# Side-chain replacements in a nanobody against a TfoX/Sxy family protein

The target, a TfoX/Sxy family protein from an unclassified Brevundimonas: MIFALLDDGVVWLKGDDALGEAFVAAGSRPFTFPTKDGRTMSMSYWTLPETALDDPEEAVAWARRSLEVAVKKASGKKPRPVT

The starting binder, a nanobody: QVQLVESGGGLVQAGGSLRLSCAASGYTDNIVLIGWFRQAPGKEREGVAAMFADVGFGLYADSVKGRFTISRDKGKNTVYLQMDSLKPEDTATYYCAALVTTEDGKLYDQWGQGTQVTVSS

The predicted pose of the binder on its target:
Amino acid sequence: MIFALLDDGVVWLKGDDALGEAFVAAGSRPFTFPTKDGRTMSMSYWTLPETALDDPEEAVAWARRSLEVAVKKASGKKPRPVT
Amino acid sequence: QVQLVESGGGLVQAGGSLRLSCAASGYTDNIVLIGWFRQAPGKEREGVAAMFADVGFGLYADSVKGRFTISRDKGKNTVYLQMDSLKPEDTATYYCAALVTTEDGKLYDQWGQGTQVTVSS
Repeated sequence: MIFALLDDGVVWLKGDDALGEAFVAAGSRPFTFPTKDGRTMSMSYWTLPETALDDPEEAVAWARRSLEVAVKKASGKKPRPVT
Repeated sequence: QVQLVESGGGLVQAGGSLRLSCAASGYTDNIVLIGWFRQAPGKEREGVAAMFADVGFGLYADSVKGRFTISRDKGKNTVYLQMDSLKPEDTATYYCAALVTTEDGKLYDQWGQGTQVTVSS
């Protein structure tokens, strides 16, 4: 299960529409990139809020919410994985 | 079930250094975030440092930034807290804690027993 990415020294956390709004309200930005046709695409990741970099308890709280989203997206239901 | 055991605490003079270890055993691949917390007598427990296990990114409370370093030895399932330039205010019981997932997608907090760090002036 992947919920966090490290890119260029920045931690990015997986989210959904609701959690993404909370991220933005906390000062986070979404991960986006332009396409060749001028559109902007998103990968459902947001930066870890800057305040959390000085507050491990806040970082854990964001991580817990991100993990709950990531687990739901990975399975969509109670998992009995065939791995 | 994940088990965490801290070691490396002790008595040290101000300005000195200690290295704490947190040995993890059991279903350690399910640890997604691991960190250090501390509690001094009469005070609330506070976060000291945390690491996103898969990406190896560490972060720190403002009061210890620049003095403490969290690191990991993936081969030994051990997380370290290097504590330099210790101050009497750093005196506390230090706990290792992990955020753990299960195959069912549930999350658990797992805590170690704690190790005492005492910094004398």

The site is largely hydrophobic, combining strands around the target's A4–L6, V11 and L13 with a helical stretch from A52 to V71. The binder's CDR2 lies across the strands and the start of that stretch, CDR1 meets the target's F3, V60 and L67, and CDR3 reaches its R64, L67 and E68. At the edge, the binder's framework K65 forms a salt bridge with the target's D54.

Numbering is sequential along each chain, without an antibody scheme. Every structure and binding effect here is computed, and none has been measured. Each candidate is built on and compared with the reference, the best design so far.

## F57V+G105T

Predicted binding is severely impaired in the F57V+G105T variant. In the reference, the CDR2 ring of F57 rests against the target's L6, V11 and L53, while G105 in CDR3 grazes the target's V71. The candidate cannot be placed reliably. Valine may be too short to span that patch, although threonine could also disturb CDR3.

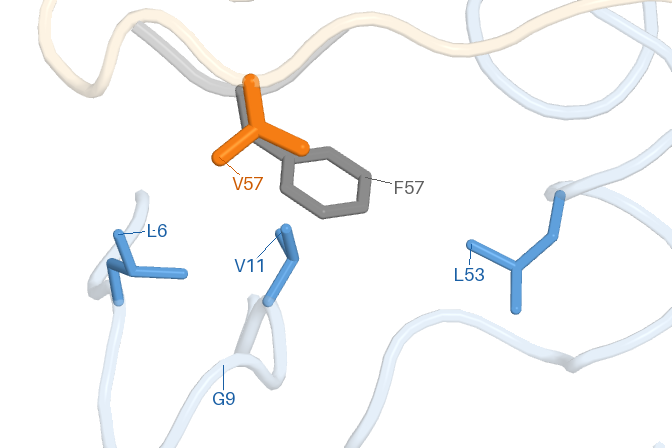
F57V near the target's L6, V11 and L53, with the old side chain gray, the new one orange and target residues blue. Only one of the repeated predictions is pictured each time, with dashes for its possible hydrogen bonds; some don't hold up in repeat predictions, and the text doesn't count them.

## L99W

With L99W, the binder likely ranks far below the reference. The CDR3 leucine lies against the target's R64 and L67, and with tryptophan no dependable binding mode emerges. This version of the binder seems unable to accommodate the larger ring, for reasons the contacts do not reveal.

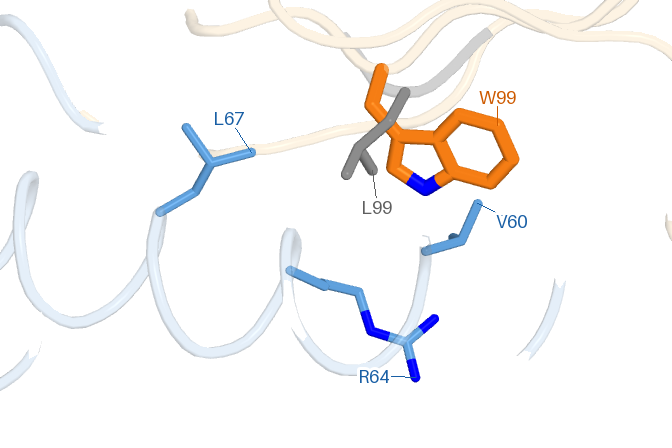
L99W beside the target's V60, R64 and L67.

## D54E+V55I

The D54E+V55I mutant should bind more avidly than the reference, and replaces it. In CDR2, I55 keeps valine's contacts with the target's L5 and L6 and adds A4 and V11. The binder's E54 brushes the target's I2, where aspartate had no lasting partner, and its F52 trades the target's L48 for A4. Fuller hydrophobic coverage of the strands is a plausible cause, though the replacements are not separated.

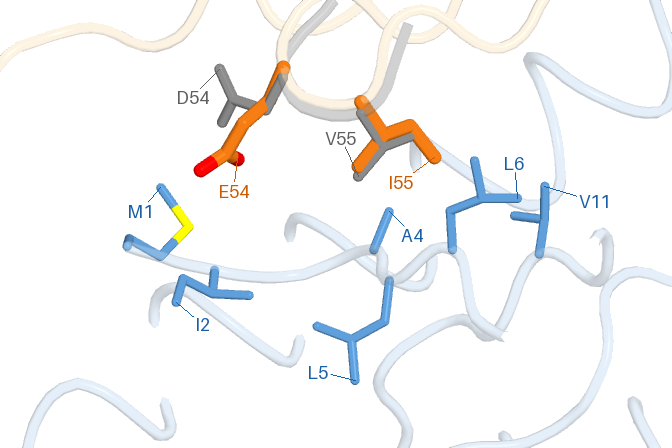
D54E+V55I with the target's I2, A4, L5, L6 and V11.

## I55V+L59F

The modelled interaction of I55V+L59F loses much strength against the reference. V55 only skims the target's A4 and L6. Also in CDR2, L59 sat among the target's L53, P56 and A59, but phenylalanine retains only A59, and the binder's L33 leaves the target's F3. Both replaced positions lose packing, so either may contribute.

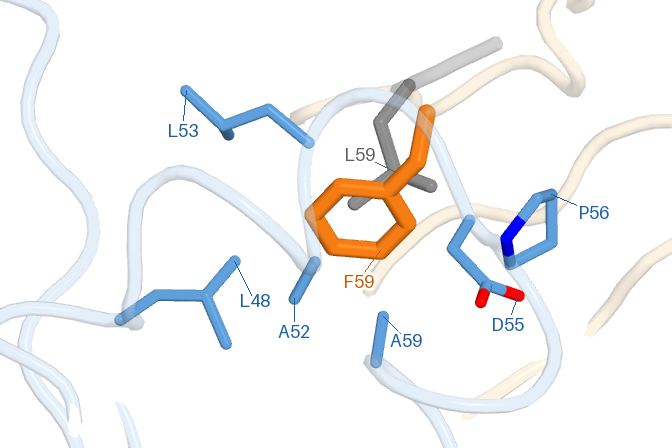
L59F near the target's L53, P56 and A59.

## F52R+G105K

For F52R+G105K, the predicted advantage lies heavily with the reference. F52 in CDR2 normally nestles among the target's F3, A4, V11, L13 and A63, and the candidate has no credible docking arrangement. Burying arginine's charge there would probably be costly, although lysine at the peripheral position 105 may add to the damage.

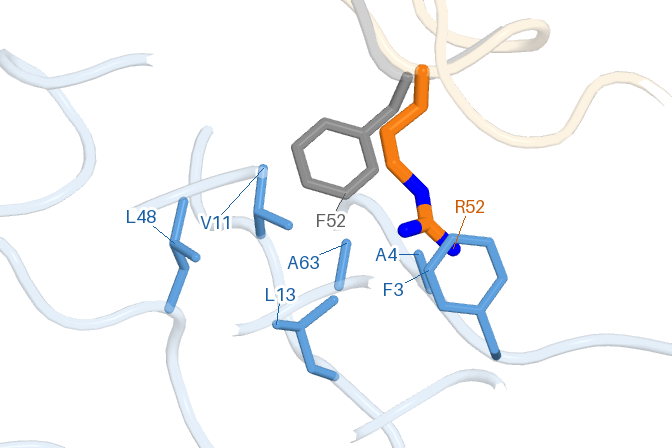
F52R, overlaid on the earlier design's pose, among the target's F3, A4, V11, L13 and A63.

## F52W+L107G

Computed binding by F52W+L107G trails the reference by a wide margin. W52 keeps the target's V11 and L13 and reaches L48, but gives up F3, A4 and A63. Glycine removes the CDR3 side chain that lay against the target's L67 and E68. The binder's V32 and L33 also lose contacts, suggesting that the disruption spreads into CDR1.

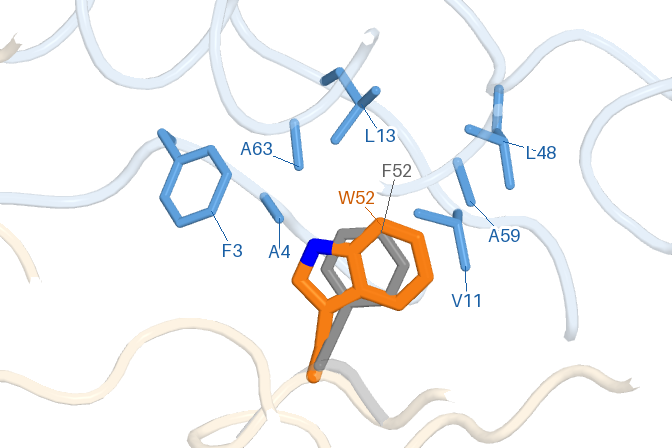
F52W with the target's F3, V11, L13, L48 and A63.

## A50S+F57V

In binding terms, A50S+F57V is predicted to be badly impaired. A50 in CDR2 only just meets the target's P56, whereas F57 covers its L6, V11 and L53. The candidate's position on the target is uncertain. F57V has now fared poorly with different partners, which points toward loss of the ring without isolating it.

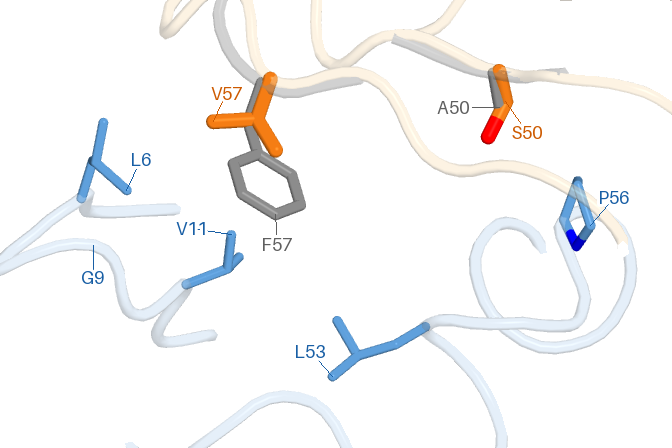
A50S+F57V near the target's L6, V11, L53 and P56.

## L59Q+T101K

With L59Q+T101K, the binder is expected to rank well below the reference. No trustworthy complex is obtained. Glutamine would bring a polar amide to the target's nonpolar L53, P56 and A59, and lysine a charge to where T101 in CDR3 lightly meets the target's M1 and L67. Either mismatch could matter.

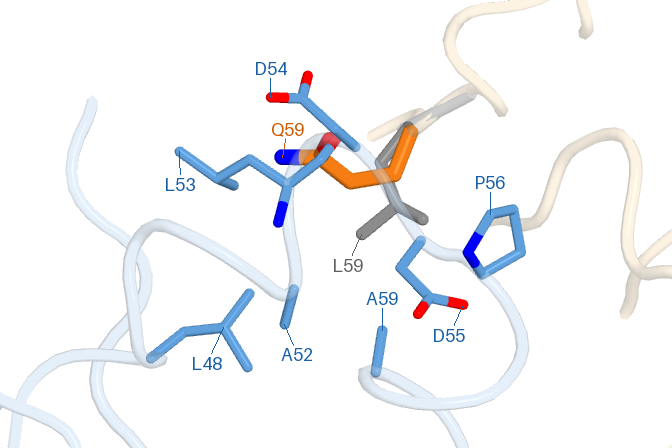
L59Q, overlaid on the earlier design's pose, near the target's L53, P56 and A59.

## L59M

The L59M mutant is predicted to bind less avidly than the reference. Methionine preserves contact with the target's L53 and A59 but loses P56. Since this replacement stands alone, it suggests that hydrophobicity is not enough here, and that leucine's branched shape fits the start of the helix better.

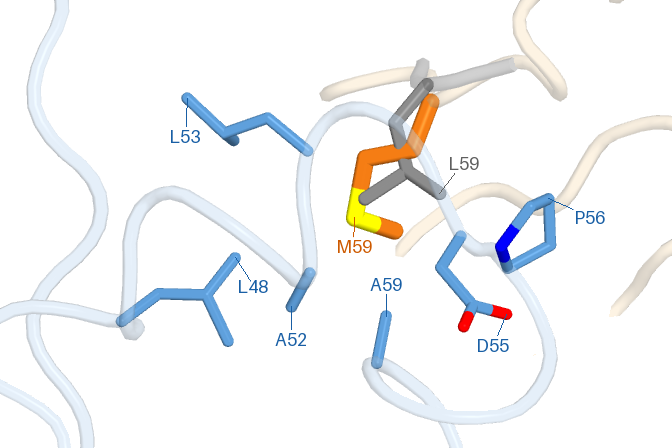
L59M beside the target's L53, P56 and A59.

## F52L+I55T

The modelled interaction of F52L+I55T is far weaker than that of the reference. F52 sits among the target's F3, A4, V11, L13 and A63, and I55 lies along its A4–L6 and V11, but the candidate finds no convincing placement. Leucine may underfill the ring's space, and threonine would put a hydroxyl on a nonpolar surface. Either could loosen CDR2's hold on the strands.

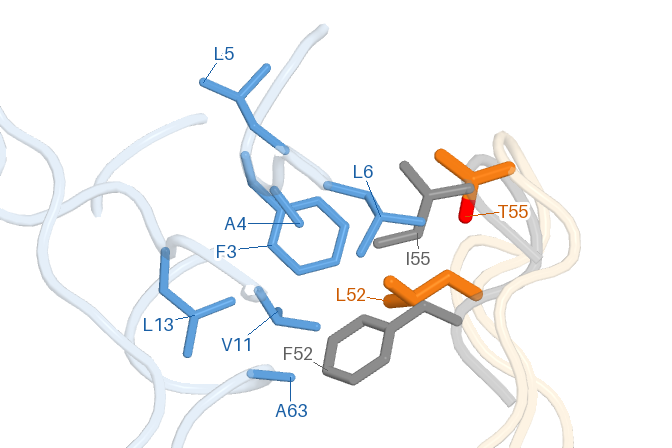
F52L+I55T near the target's F3, A4, L5, L6, V11, L13 and A63.

## L99W with D54E+V55I in place

Between L99W and the reference, the computed binding advantage goes to the variant, and the replacement is carried forward. Tryptophan keeps the target's R64 and exchanges L67 for V60, while the binder's T101 settles against the target's M1. The gain comes despite losing the salt bridge from the binder's D109 to R64, and the contact of its L33 with the target's F3.

The same replacement did very poorly in the starting design, so its effect depends on the background. Perhaps the altered CDR2 steadies the complex enough to accept the ring, but the contacts do not establish this.

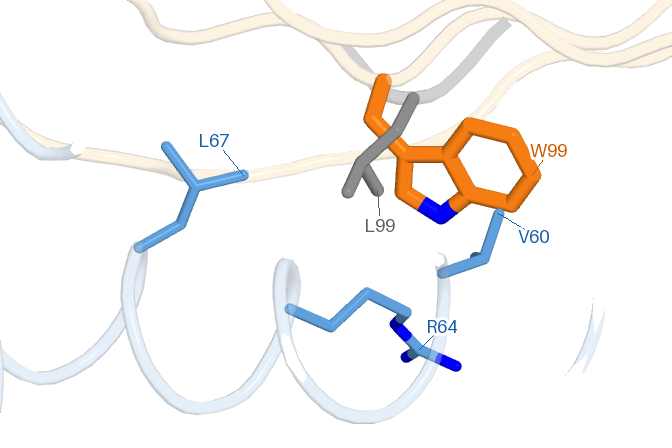
L99W with the target's V60, R64 and L67.

## E54I+W99L

Predicted binding by E54I+W99L falls short of the reference. I54 loses glutamate's glancing contact with the target's M1, and L99 returns from the target's V60 to L67. The binder's D109 recovers its salt bridge, but its A61 and T101 lose the target's P56 and M1, respectively. This fits a preference for tryptophan in this background, though E54I may share the cost.

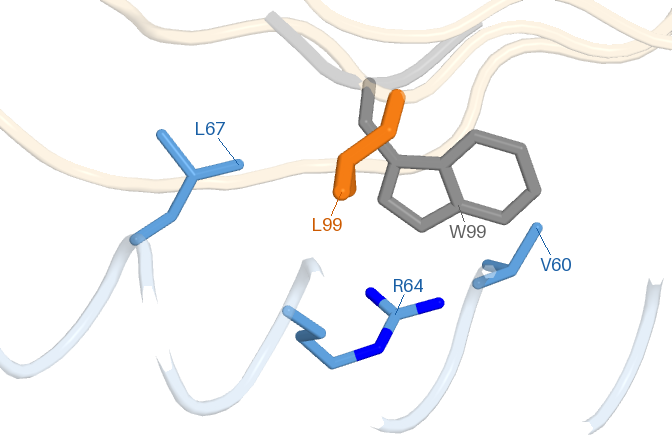
W99L beside the target's V60, R64 and L67.

## V32A+A53I

Modelled binding is improved in the V32A+A53I variant, so this candidate becomes the reference. In CDR1, A32 touches the target's F3 as well as the L67 that valine already met. Position 53 in CDR2 makes no persistent target contact before or after. The binder's T101 gains the target's V71, while its L33 draws back from V60 and A63. Alanine may allow a closer approach, or isoleucine may shape CDR2, and neither can be credited alone.

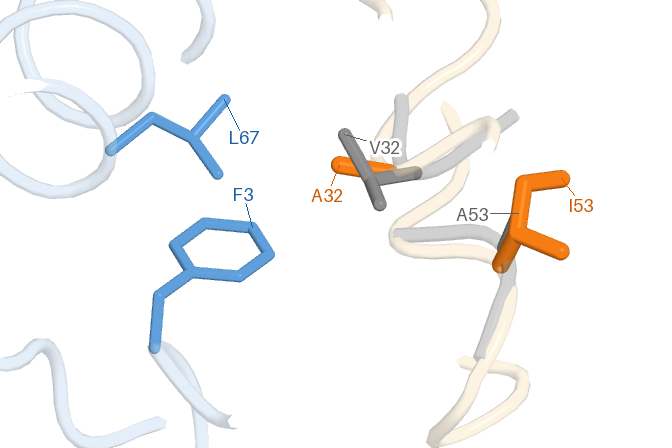
V32A+A53I with the target's F3 and L67.

## F57L+L59F

Predicted binding is impaired for F57L+L59F. L57 merely grazes the target's V11, while F59 reaches its L48, L53 and A59 but misses P56. The binder's L33 gains the target's F3, A63 and L67, yet its A32 loses F3 and its F52 loses A4. Moving the ring from 57 to 59 apparently does not reproduce the original fit.

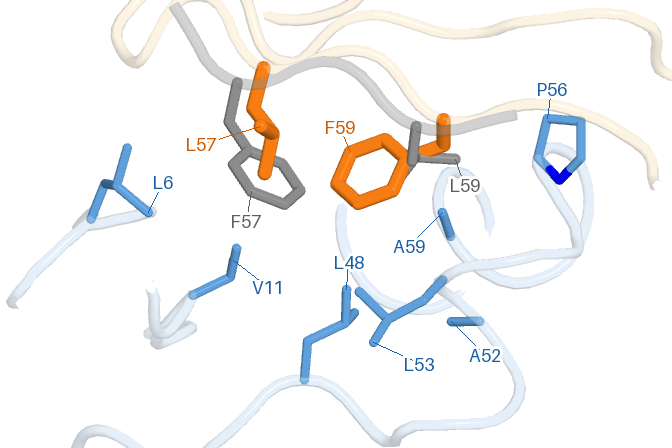
F57L+L59F with the target's L6, V11, L48, L53, P56 and A59.

## L33A+F52S

With L33A+F52S, the binder likely ranks far beneath the reference. Its placement on the target is unresolved. L33 has only light contact with the target's V60 and A63, whereas F52 fills the patch around its F3, V11 and L13. Substituting small, polar serine for that ring is the likelier cause, though unproven.

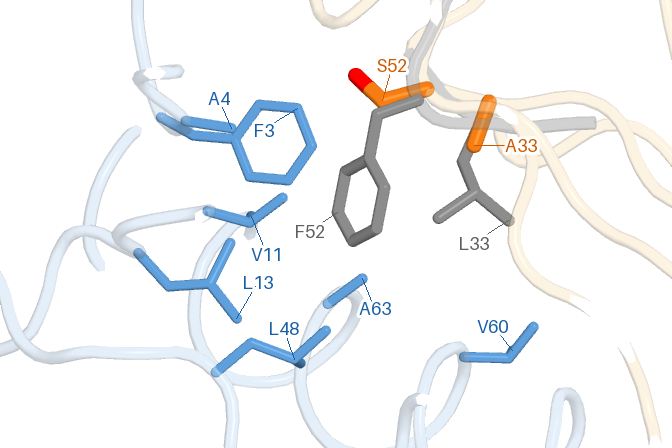
L33A+F52S, overlaid on the earlier design's pose, near the target's F3, V11, L13, V60 and A63.

## F57Y

The F57Y mutant is expected to bind about as well as the reference, which is retained. Tyrosine meets the same target residues, L6, V11 and L53. Together with the valine and leucine candidates, this suggests that the aromatic ring matters and that a hydroxyl is tolerated without evident benefit.

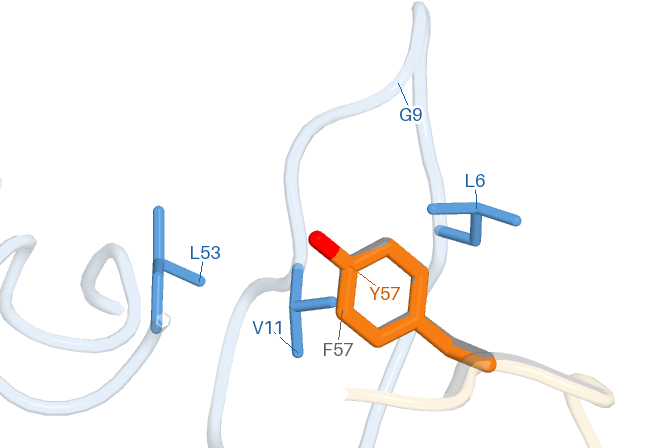
F57Y against the target's L6, V11 and L53.

## T102Y

The predicted interaction of T102Y loses strength against the reference. Neither threonine nor tyrosine at this CDR3 position stays in contact with the target, and the only contact change is that the binder's L33 gains the target's A63. The contacts do not explain the decline.

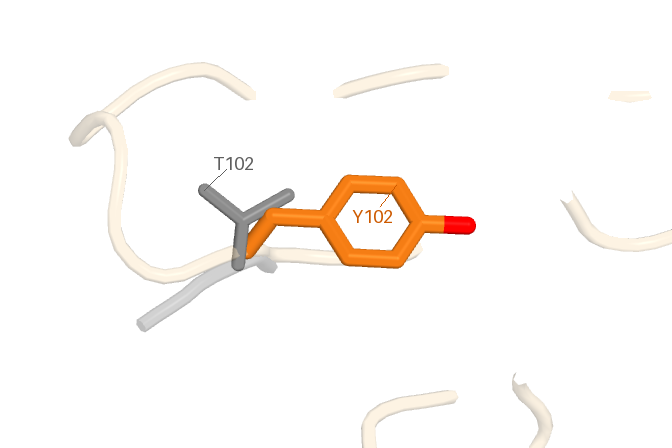
T102Y, with no target residue close enough to be drawn.

## E103G+G105Q

E103G+G105Q and the reference are roughly tied in computed binding, and the reference stays. Position 103 in CDR3 has no lasting target partner in either form. Q105 reaches the target's A74, where glycine skimmed V71. The binder's L33 regains the target's V60 and A63, while its T101 loses V71. These exchanges seem to balance.

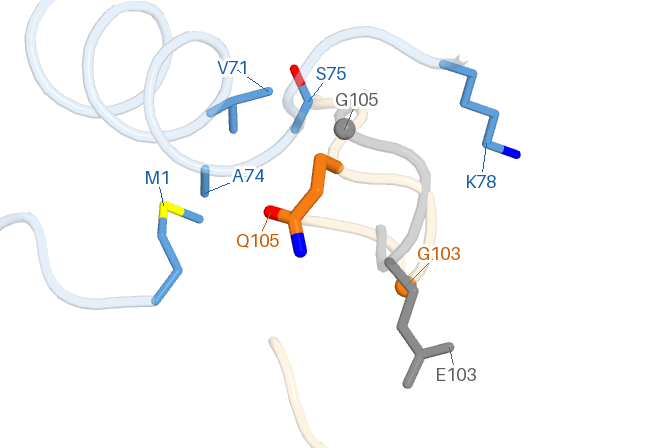
E103G+G105Q with the target's M1, V71, A74, S75 and K78.

## The final design

The best design carries V32A+A53I+D54E+V55I+L99W. It is predicted to bind far better than the starting nanobody, with a confidently modelled interface.

Its sequence: QVQLVESGGGLVQAGGSLRLSCAASGYTDNIALIGWFRQAPGKEREGVAAMFIEIGFGLYADSVKGRFTISRDKGKNTVYLQMDSLKPEDTATYYCAAWVTTEDGKLYDQWGQGTQVTVSS

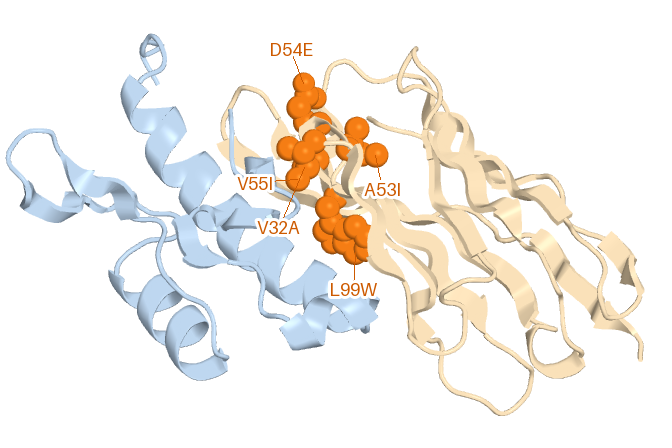
The whole final complex, with the target pale blue, the binder pale orange and side chains that differ from the start as orange spheres.

## What this target wants from a binder

The predictions favor a closely fitted hydrophobic CDR2. That means phenylalanine at 52 among the target's F3, V11 and L13, isoleucine at 55 along its A4–L6, phenylalanine or tyrosine at 57 over its L6, V11 and L53, and leucine at 59 against its P56.

Around this core, they favor the binder's A32 together with I53, and W99 against the target's V60 and R64, the latter only once E54 and I55 are present. The binder's T101 and L107 add contacts with the target's M1, V71 and L67. Its K65 keeps the salt bridge to the target's D54, though that pairing is never tested, while the one from its D109 appears dispensable.

The predictions disfavor polar or charged side chains in the core, smaller aliphatic residues at 57, methionine at 59 and tyrosine at 102. Every candidate that alters F52 fares much worse, even with tryptophan or leucine, but each carries another replacement, so that evidence, like much of the rest, applies strictly to pairs.